# Editing a minibinder against an SDR family oxidoreductase

The target is an SDR family oxidoreductase from Methanomicrobiaceae.

Target sequence: MVDSDYYTGKVCIVTGANSGIGYAISEELLKRGAIVYMAGRSREKVAAAVGQLSAYGDRARPLIMDVTKQEDVQKGIEGTAAEAGRLDLLFNNAGVGGTIPFEMAT

Starting binder: QKPVFELFIKAVPSSKNKGYLEFHLRDPKTGSTIKLTVLLLASSSSSSSSSDDDEDELKRRRDEAAALVSDVIKKKLKNYNVTVKYN

Backbone model:
């Protein structure tokens, strides 16, 4: 159950969003009324992840971005702000090292 | 009996007054760590009226982000005891 309307209308980027913790964060933000740009390097995997969240309409949005490239990150930030009119939060989850329990990877 | 994970939550000062949190999920048995960073960006018009109000709002934003991430992690790791530690 959502405790507040804090995230309603907020615009977020979540990196590594196509699986694992990034996907879970994206889903929770969407449940709370946010607009979420689900960022990842693979167009196909990002599209699939956004598609799994189609119940949230166009608040789940794809963003193709390689977080290891500063140019991509800058373009993603600027593009999001231009398209959505604001950018409130960036959840940087991509590039996570080390294997943790299977639940976190999926 | 239940295995433990430690979730460290750290508010990191920024010279440009950008709020940002680090989350470190640590397995104490292996030392393995996942890091997640949340950058609290503001499109607020500059001059907030009061520094106390700015500080309270930043605290609220930090608390909301910390709660959201903590809740997600606890759900993903429901078979573990997740100990949350604030810096």
């Amino acid at each position: 159950m959502v405790d507040s309307d804090y995230y309603t209308g907020k615009v977020c980027i979540v990196t590594g969003a196509n699986s694992g913790i990034g996907y879970a964060i994206s889903e929770e933000l969407l449940k709370r009324g946010a607009i979420v740009y689900m960022a990842g390097r693979s167009r196909e995997k990002v599209a699939a992840a956004v598609g799994q969240l189609s119940a949230y309409g166009d608040r789940a949005r794809p963003l193709i971005m390689d977080v290891t490239k500063q140019e991509d990150v800058q373009k993603g930030i600027e593009g999001t702000a231009a398209e959505a009119g604001r950018l409130d939060l960036l959840f940087n989850n991509a590039g996570v090292g080390g294997t943790i329990p299977f639940e976190m990877a999926t | 009996q239940k295995p433990v994970f430690e979730l460290f939550i750290k508010a990191v000062p920024s010279s440009k007054n950008k709020g940002y949190l680090e989350f470190h999920l640590r397995d104490p048995k292996t030392g393995s760590t996942i890091k997640l960073t949340v950058l609290l960006l503001a499109s607020s018009s500059s001059s907030s009226s009061s520094s106390d109000d700015d500080e309270d709002e930043l605290k609220r934003r930090r608390d909301e982000a910390a709660a959201l991430v903590s809740d997600v992690i606890k759900k993903k790791l429901k078979n573990y005891n997740v100990t949350v530690k604030y810096n």

All structures and binding effects described here are computed predictions, not measurements.

## Trial 1: T37S, A42L, N87Q

Introduced into the starting binder, T37S, A42L and N87Q produce a predicted gain in binding. In the binder's third strand, S37 keeps threonine's backbone hydrogen bond with target N92, while loop positions 42 and 87 make no steady contact before or after. Binder E57 gains a hydrogen bond to target Y6, but some packing is lost elsewhere, so the contacts offer no clear explanation. This design becomes the parent, the best so far and the basis for further edits.

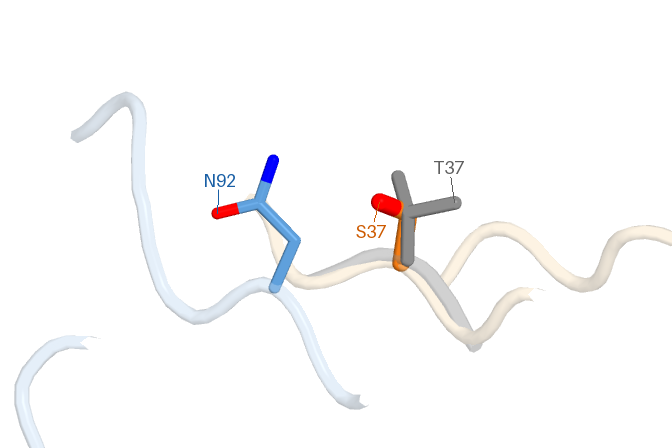
T37S beside target N92, with the old side chain gray, the new one orange and target residues blue. Dashes in these pictures mark polar contacts in a single prediction; some don't hold up in repeat predictions, and the text doesn't count them.

## Trial 2: L39P, L68M, Y80Q

Judged against the parent, L39P, L68M and Y80Q confer greatly diminished predicted binding. Proline has no amide hydrogen, and the third strand loses its backbone bond from position 39 to target L90. Helix residue M68 adds target F91 to leucine's contacts, while loop residue Q80 gives up target E103. The binder shifts and also loses its backbone bond to target D88, suggesting that broken strand pairing is costly.

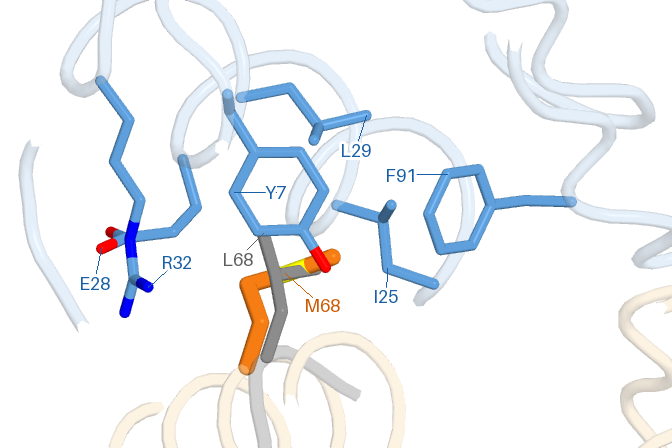
L68M among target Y7, E28, L29, R32 and F91.

## Trial 3: L40V, L41M, I73D

The takeaway for L40V, L41M and I73D is that predicted binding deteriorates sharply. Strand residues V40 and M41 both pack against target L89, and the backbone bond to target D88 survives. In the helix, D73 puts a charge where isoleucine grazes target I21 and M104. That mismatch may explain why the binder shifts and loses contacts with target I100, P101 and M104.

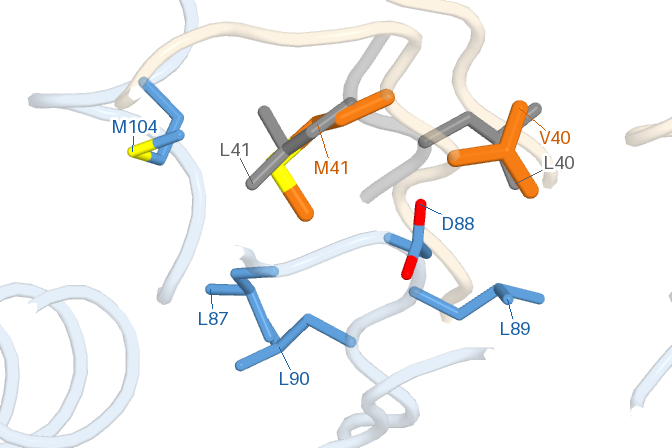
L41M and L40V beside target L87, D88, L89 and L90.

## Trial 4: R61H, E64M, L68S, K75H

Modelling R61H, E64M, L68S and K75H, all in the helix, suggests much poorer binding. The histidines forfeit salt bridges to target D88 and E28, respectively, while M64 trades packing on target Y7 for D3. Small, polar S68 hydrogen-bonds to target Y7 and R32 but abandons leucine's packing on E28, L29 and R32. Lost charge pairing and lost packing probably both contribute.

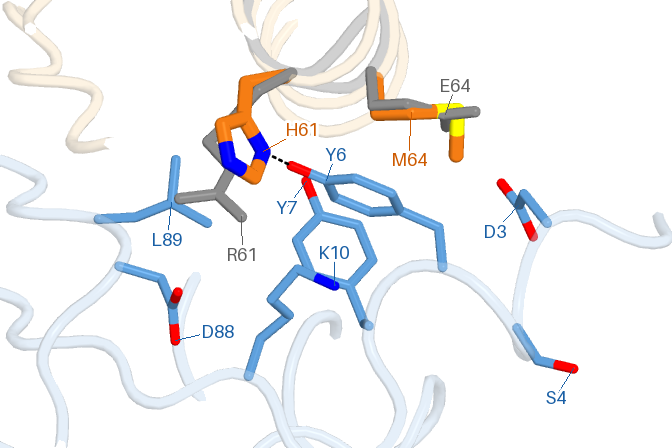
R61H and E64M near target D3, Y6, Y7 and D88.

## Trial 5: A65R, V69I, K76I

In the A65R, V69I, K76I variant, predicted recognition of the target is far poorer. Along the helix, R65 loses alanine's backbone bond to target Y7, and I69 stays against target F91. I76 leaves target I21, E103 and M104, settling on A24, I25 and E28 as the binder shifts. Arginine may be too large for its site, and branched isoleucine lacks lysine's reach.

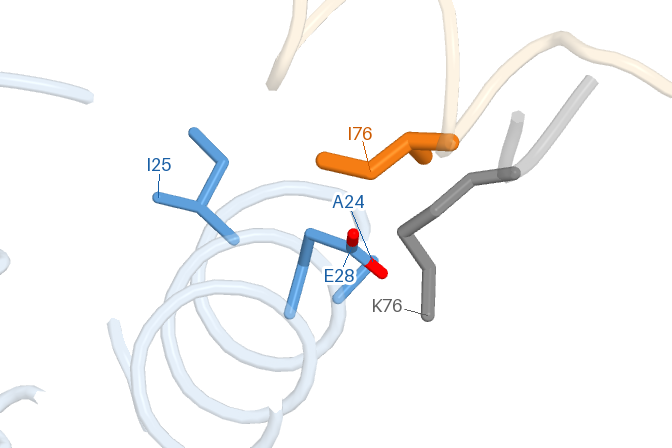
K76I near target A24, I25 and E28, with the old binder overlaid on the new pose.

## Trial 6: T33E, R61L, A65M

Introducing T33E, R61L and A65M produces a predicted loss in binding. Strand position 33 loses its backbone bond with target G97. In the helix, L61 still packs on target Y6 and L89 but cannot form arginine's salt bridge with D88. M65 adds packing on target Y7 and L89, apparently too little to compensate.

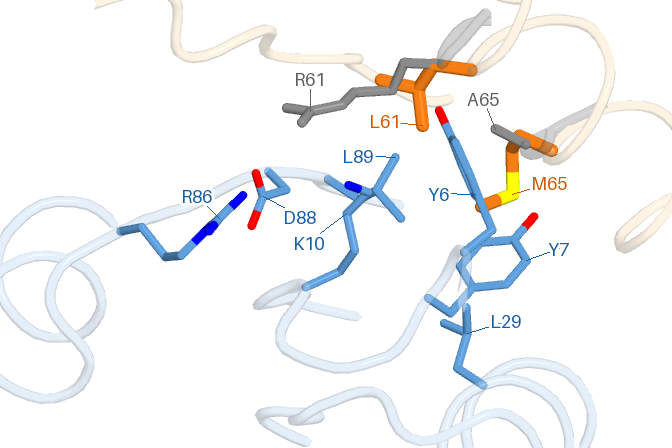
R61L and A65M near target Y6, Y7, D88 and L89.

## Trial 7: F5Y, T33W, V72K

Relative to the parent, F5Y, T33W and V72K confer much weaker predicted binding. Strand residues Y5 and W33 lose touch with target P101 and G97, respectively. Helix residue K72 gives up valine's contact with target I21 and forms a salt bridge with E28, while binder K75 loses its own bridge to that residue. The new charge seems only to replace an existing pair, while intruding on a largely hydrophobic patch.

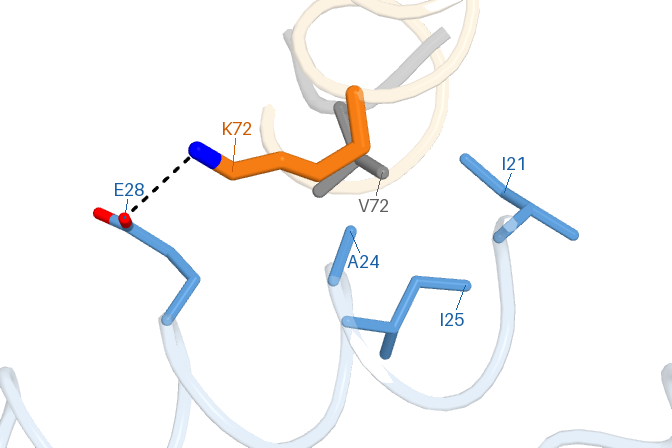
V72K against target I21, A24, I25 and E28.

## Trial 8: L36K, S37T, E64Q, L77Y

For L36K, S37T, E64Q and L77Y, the prediction is that binding deteriorates. Strand residue K36 loses leucine's packing on target N93, and the backbone bond to target N92 passes from binder position 37 to 38, suggesting a slipped strand. Helix residue Q64 gains hydrogen bonds to the target's amino terminus, while loop residue Y77 leaves target P101 and M104 for I21.

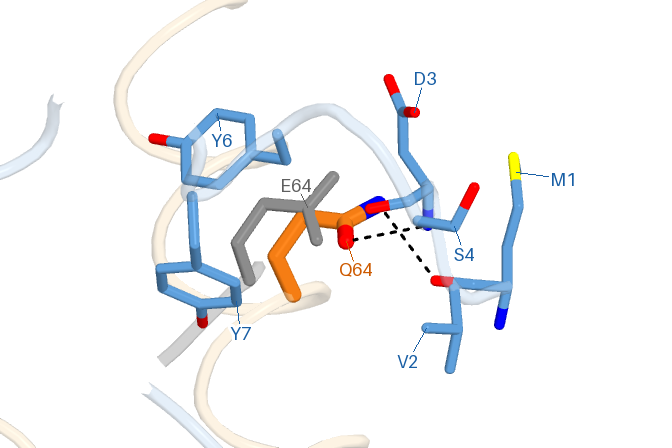
E64Q beside target M1, V2, D3, Y6 and Y7.

## Trial 9: S37I, L68M, L77F

Modelling S37I, L68M and L77F suggests essentially unchanged binding. I37 keeps the strand bond to target N92, and M68 preserves leucine's helix contacts while adding target F91. The binder shifts, with F77 moving from target P101 and M104 to I21. New hydrophobic contacts with target I21 and I25 may offset those lost around P101. The parent is retained.

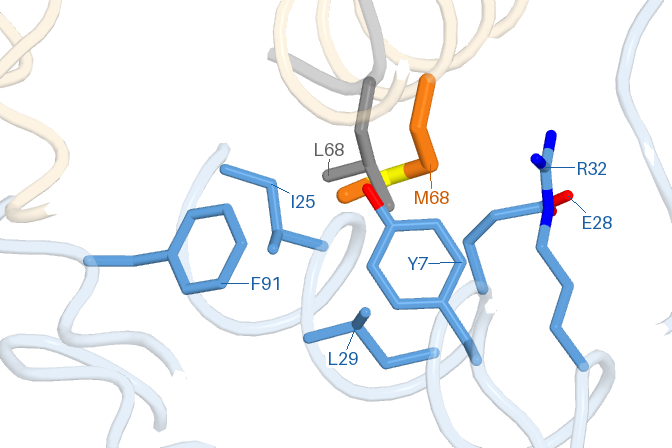
L68M against target Y7, E28, L29, R32 and F91.

## Trial 10: I34L, S37T, K76M

With I34L, S37T and K76M, predicted recognition of the target is intact. In the strand, L34 still packs on target I100 and M104, and T37 still pairs with target N92. Helix residue M76 loses lysine's hydrogen bond to target E103 but keeps its packing, so a long, flexible chain may matter more here than charge. These edits are not carried forward.

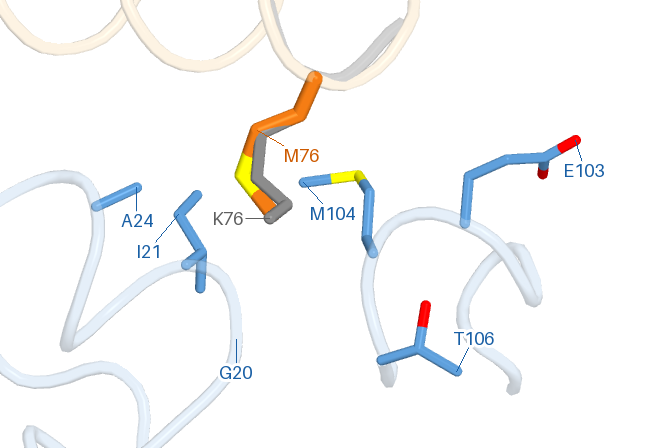
K76M among target G20, I21, A24, E103 and M104.

## Trial 11: K18R, L39M, L41I, R61K

Introduced into the parent, K18R, L39M, L41I and R61K produce a predicted gain in binding. R18, in the second strand, makes no steady contact. M39 and I41 preserve the backbone bonds to target L90 and D88, and binder S43 gains a hydrogen bond to the backbone of target L87. K61 loses target Y6 but keeps the D88 salt bridge and no longer lies close to the positive charge of K10. Reduced repulsion and the added bond may both help, though no edit is isolated. This design becomes the parent.

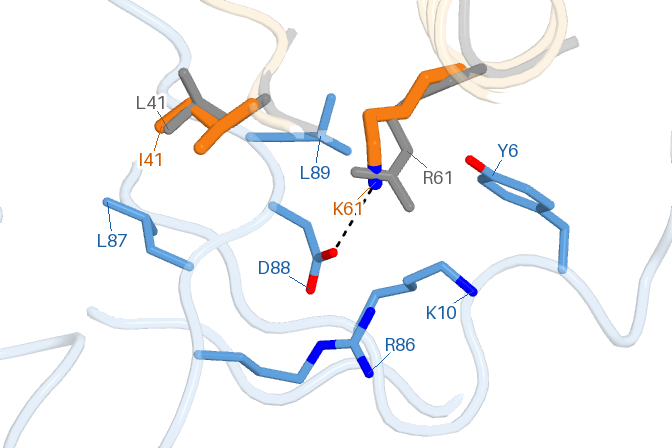
R61K and L41I near target K10, R86, L87, D88 and L89.

## Trial 12: L25I, L40A, S44E, L68S

Judged against the new parent, L25I, L40A, S44E and L68S confer greatly diminished predicted binding. Second-strand residue I25 loses target M104, while positions 40 and 44 make little or no contact either way. S68 again gives up packing on target E28, L29 and R32, and the binder shifts. Serine probably leaves this site underfilled.

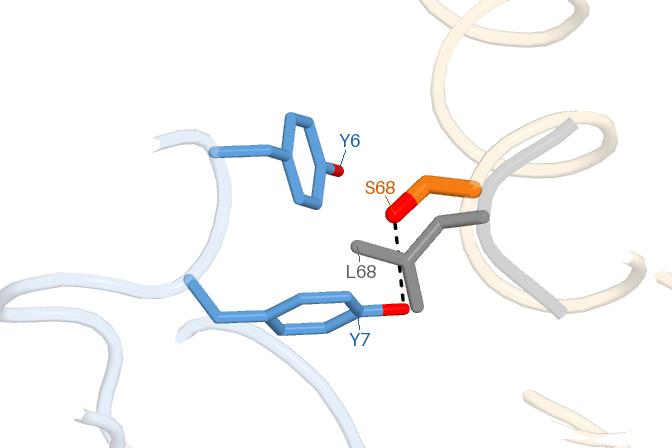
L68S near target Y6 and Y7, with the old binder overlaid on the new pose.

## Trial 13: F5D, S37E, S44Q

The takeaway for F5D, S37E and S44Q is a steep decline in predicted binding. E37 adds a hydrogen bond to target N92, and loop residue Q44 makes no steady contact. D5 loses the first strand's packing on target P101, and the shifted binder also loses target I100. Aspartate is probably a poor substitute for a ring beside these nonpolar residues.

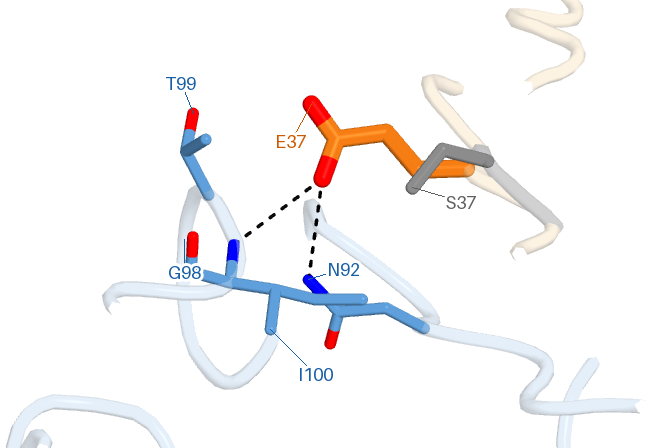
S37E near target N92, G98, T99 and I100.

## Trial 14: K35L, L40H, E64F

Modelling K35L, L40H and E64F suggests poorer binding. Strand position 35 still makes no steady contact, and helix residue F64 removes a like charge near target D3 while adding packing. However, H40 now pairs with the backbone of target L90, binder S37 loses its bond to N92, and binder V38 leaves F91. The rearranged strand may cost more than the helix gains.

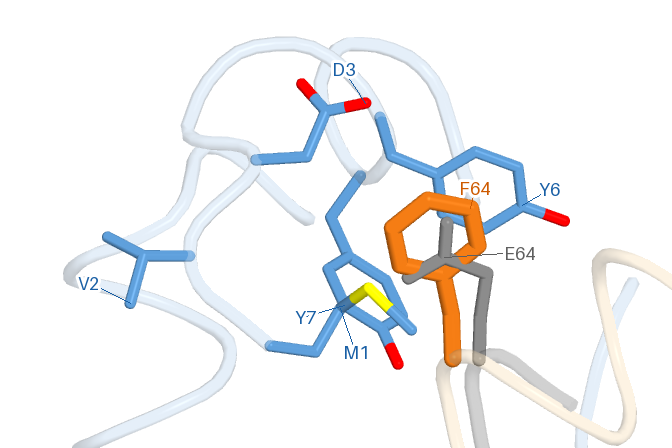
E64F beside target M1, D3, Y6 and Y7.

## Trial 15: S37Y, S43W, K61Y, D71Q

In the S37Y, S43W, K61Y, D71Q variant, predicted recognition is far poorer. Y37 keeps the strand pairing, while loop residue W43 packs more widely but loses the hydrogen bond to target L87. In the helix, Y61 and Q71 replace salt bridges to target D88 and R32 with hydrogen bonds, which may be weaker substitutes.

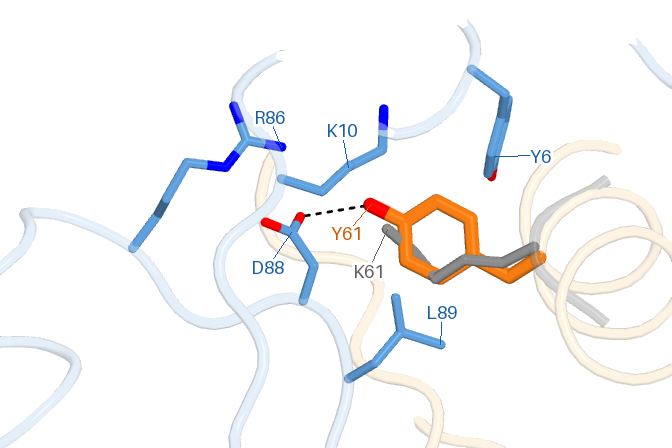
K61Y among target Y6, K10, R86, D88 and L89.

## Trial 16: I41T, V72L, K76V

Introducing I41T, V72L and K76V produces a large predicted loss in binding. T41 keeps the strand bond to target D88 but stops packing on L87. The helix slides, carrying L72 from target I21, A24 and I25 toward Y7, L29 and R32, and V76 away from target E103 and M104. The helix's placement appears sensitive to side-chain shape, even when the replacements are hydrophobic.

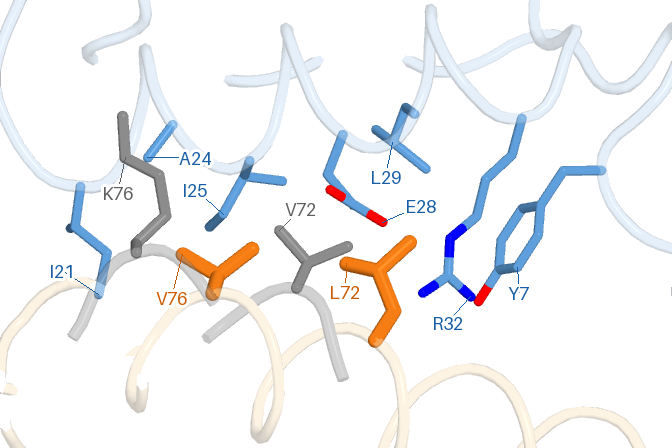
V72L and K76V near target Y7, A24, I25, E28, L29 and R32, with the old binder overlaid on the new pose.

## Trial 17: S37R, R60M, V69E, V72A

Against the parent, S37R, R60M, V69E and V72A confer much weaker predicted binding. The complex cannot be modelled reliably, so the new contacts are unknown. Besides enlarging strand position 37, the edits remove the charge that pairs with target D3, put a charge where valine meets F91, and shrink the side chain that rests on I21 and I25. Any of these could contribute.

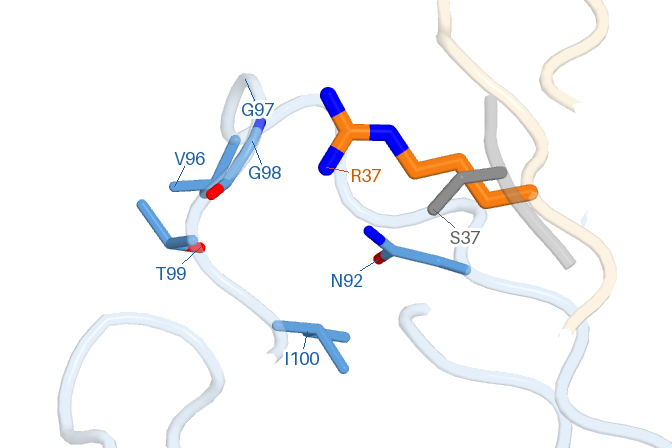
S37R near target N92, G97 and I100.

## Trial 18: I34F, V38E, M39Y, I41H

For I34F, V38E, M39Y and I41H, all in the third strand, predicted binding deteriorates sharply. F34 loses target I100 and M104, and E38 trades packing on target F91 for a backbone bond to N92. Y39 packs on target L89 and F91, but neither it nor H41 keeps its backbone bond. Disrupted strand pairing is a likely cause.

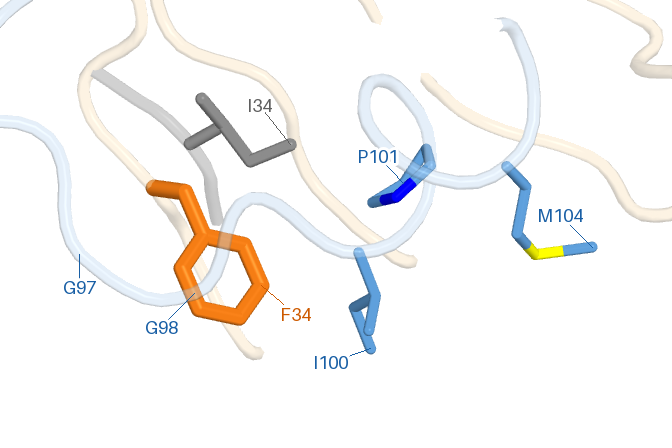
I34F near target I100, P101 and M104.

## The final design

The design from trial 11 is the best overall, with a confidently modelled interface and better predicted binding than the start. It carries K18R, T37S, L39M, L41I, A42L, R61K and N87Q.

Final binder: QKPVFELFIKAVPSSKNRGYLEFHLRDPKTGSTIKLSVMLILSSSSSSSSSDDDEDELKRKRDEAAALVSDVIKKKLKNYNVTVKYQ

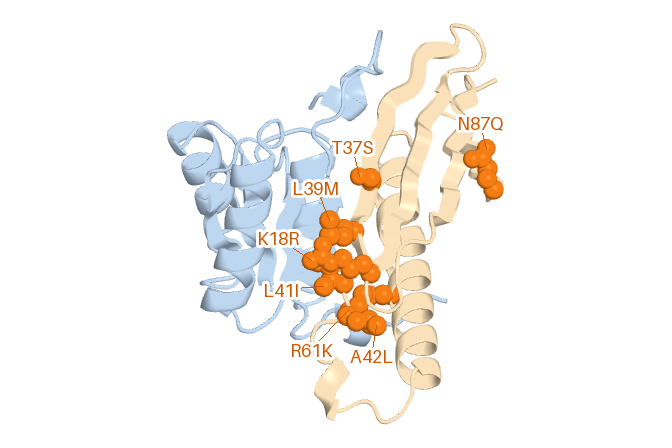
The final complex, with the target pale blue, the binder pale orange and the changed side chains as orange spheres.

## What this target wants

Because every trial combines edits, preferences at single positions are inferences. The predictions favor a strand whose positions 37, 39 and 41 pair with the backbone of target N92, L90 and D88. Serine, threonine and isoleucine all appear acceptable at binder position 37, with aliphatic side chains at 34, 36, 38, 39 and 41. Binder F5, L25 and L77 help cover target P101 and M104, although one shifted pose does about as well without those contacts.

On the binder's helix, the predictions favor alanine at 65, leucine or perhaps methionine at 68, valine at 69 and 72, and a long, unbranched lysine or methionine at 76. They also favor keeping the salt bridges from binder R60, K61 and D71 to target D3, D88 and R32.

They disfavor proline in the pairing strand, serine at 68, branched side chains at 76, and new charges at hydrophobic binder positions such as 5, 36, 38, 69, 72 and 73.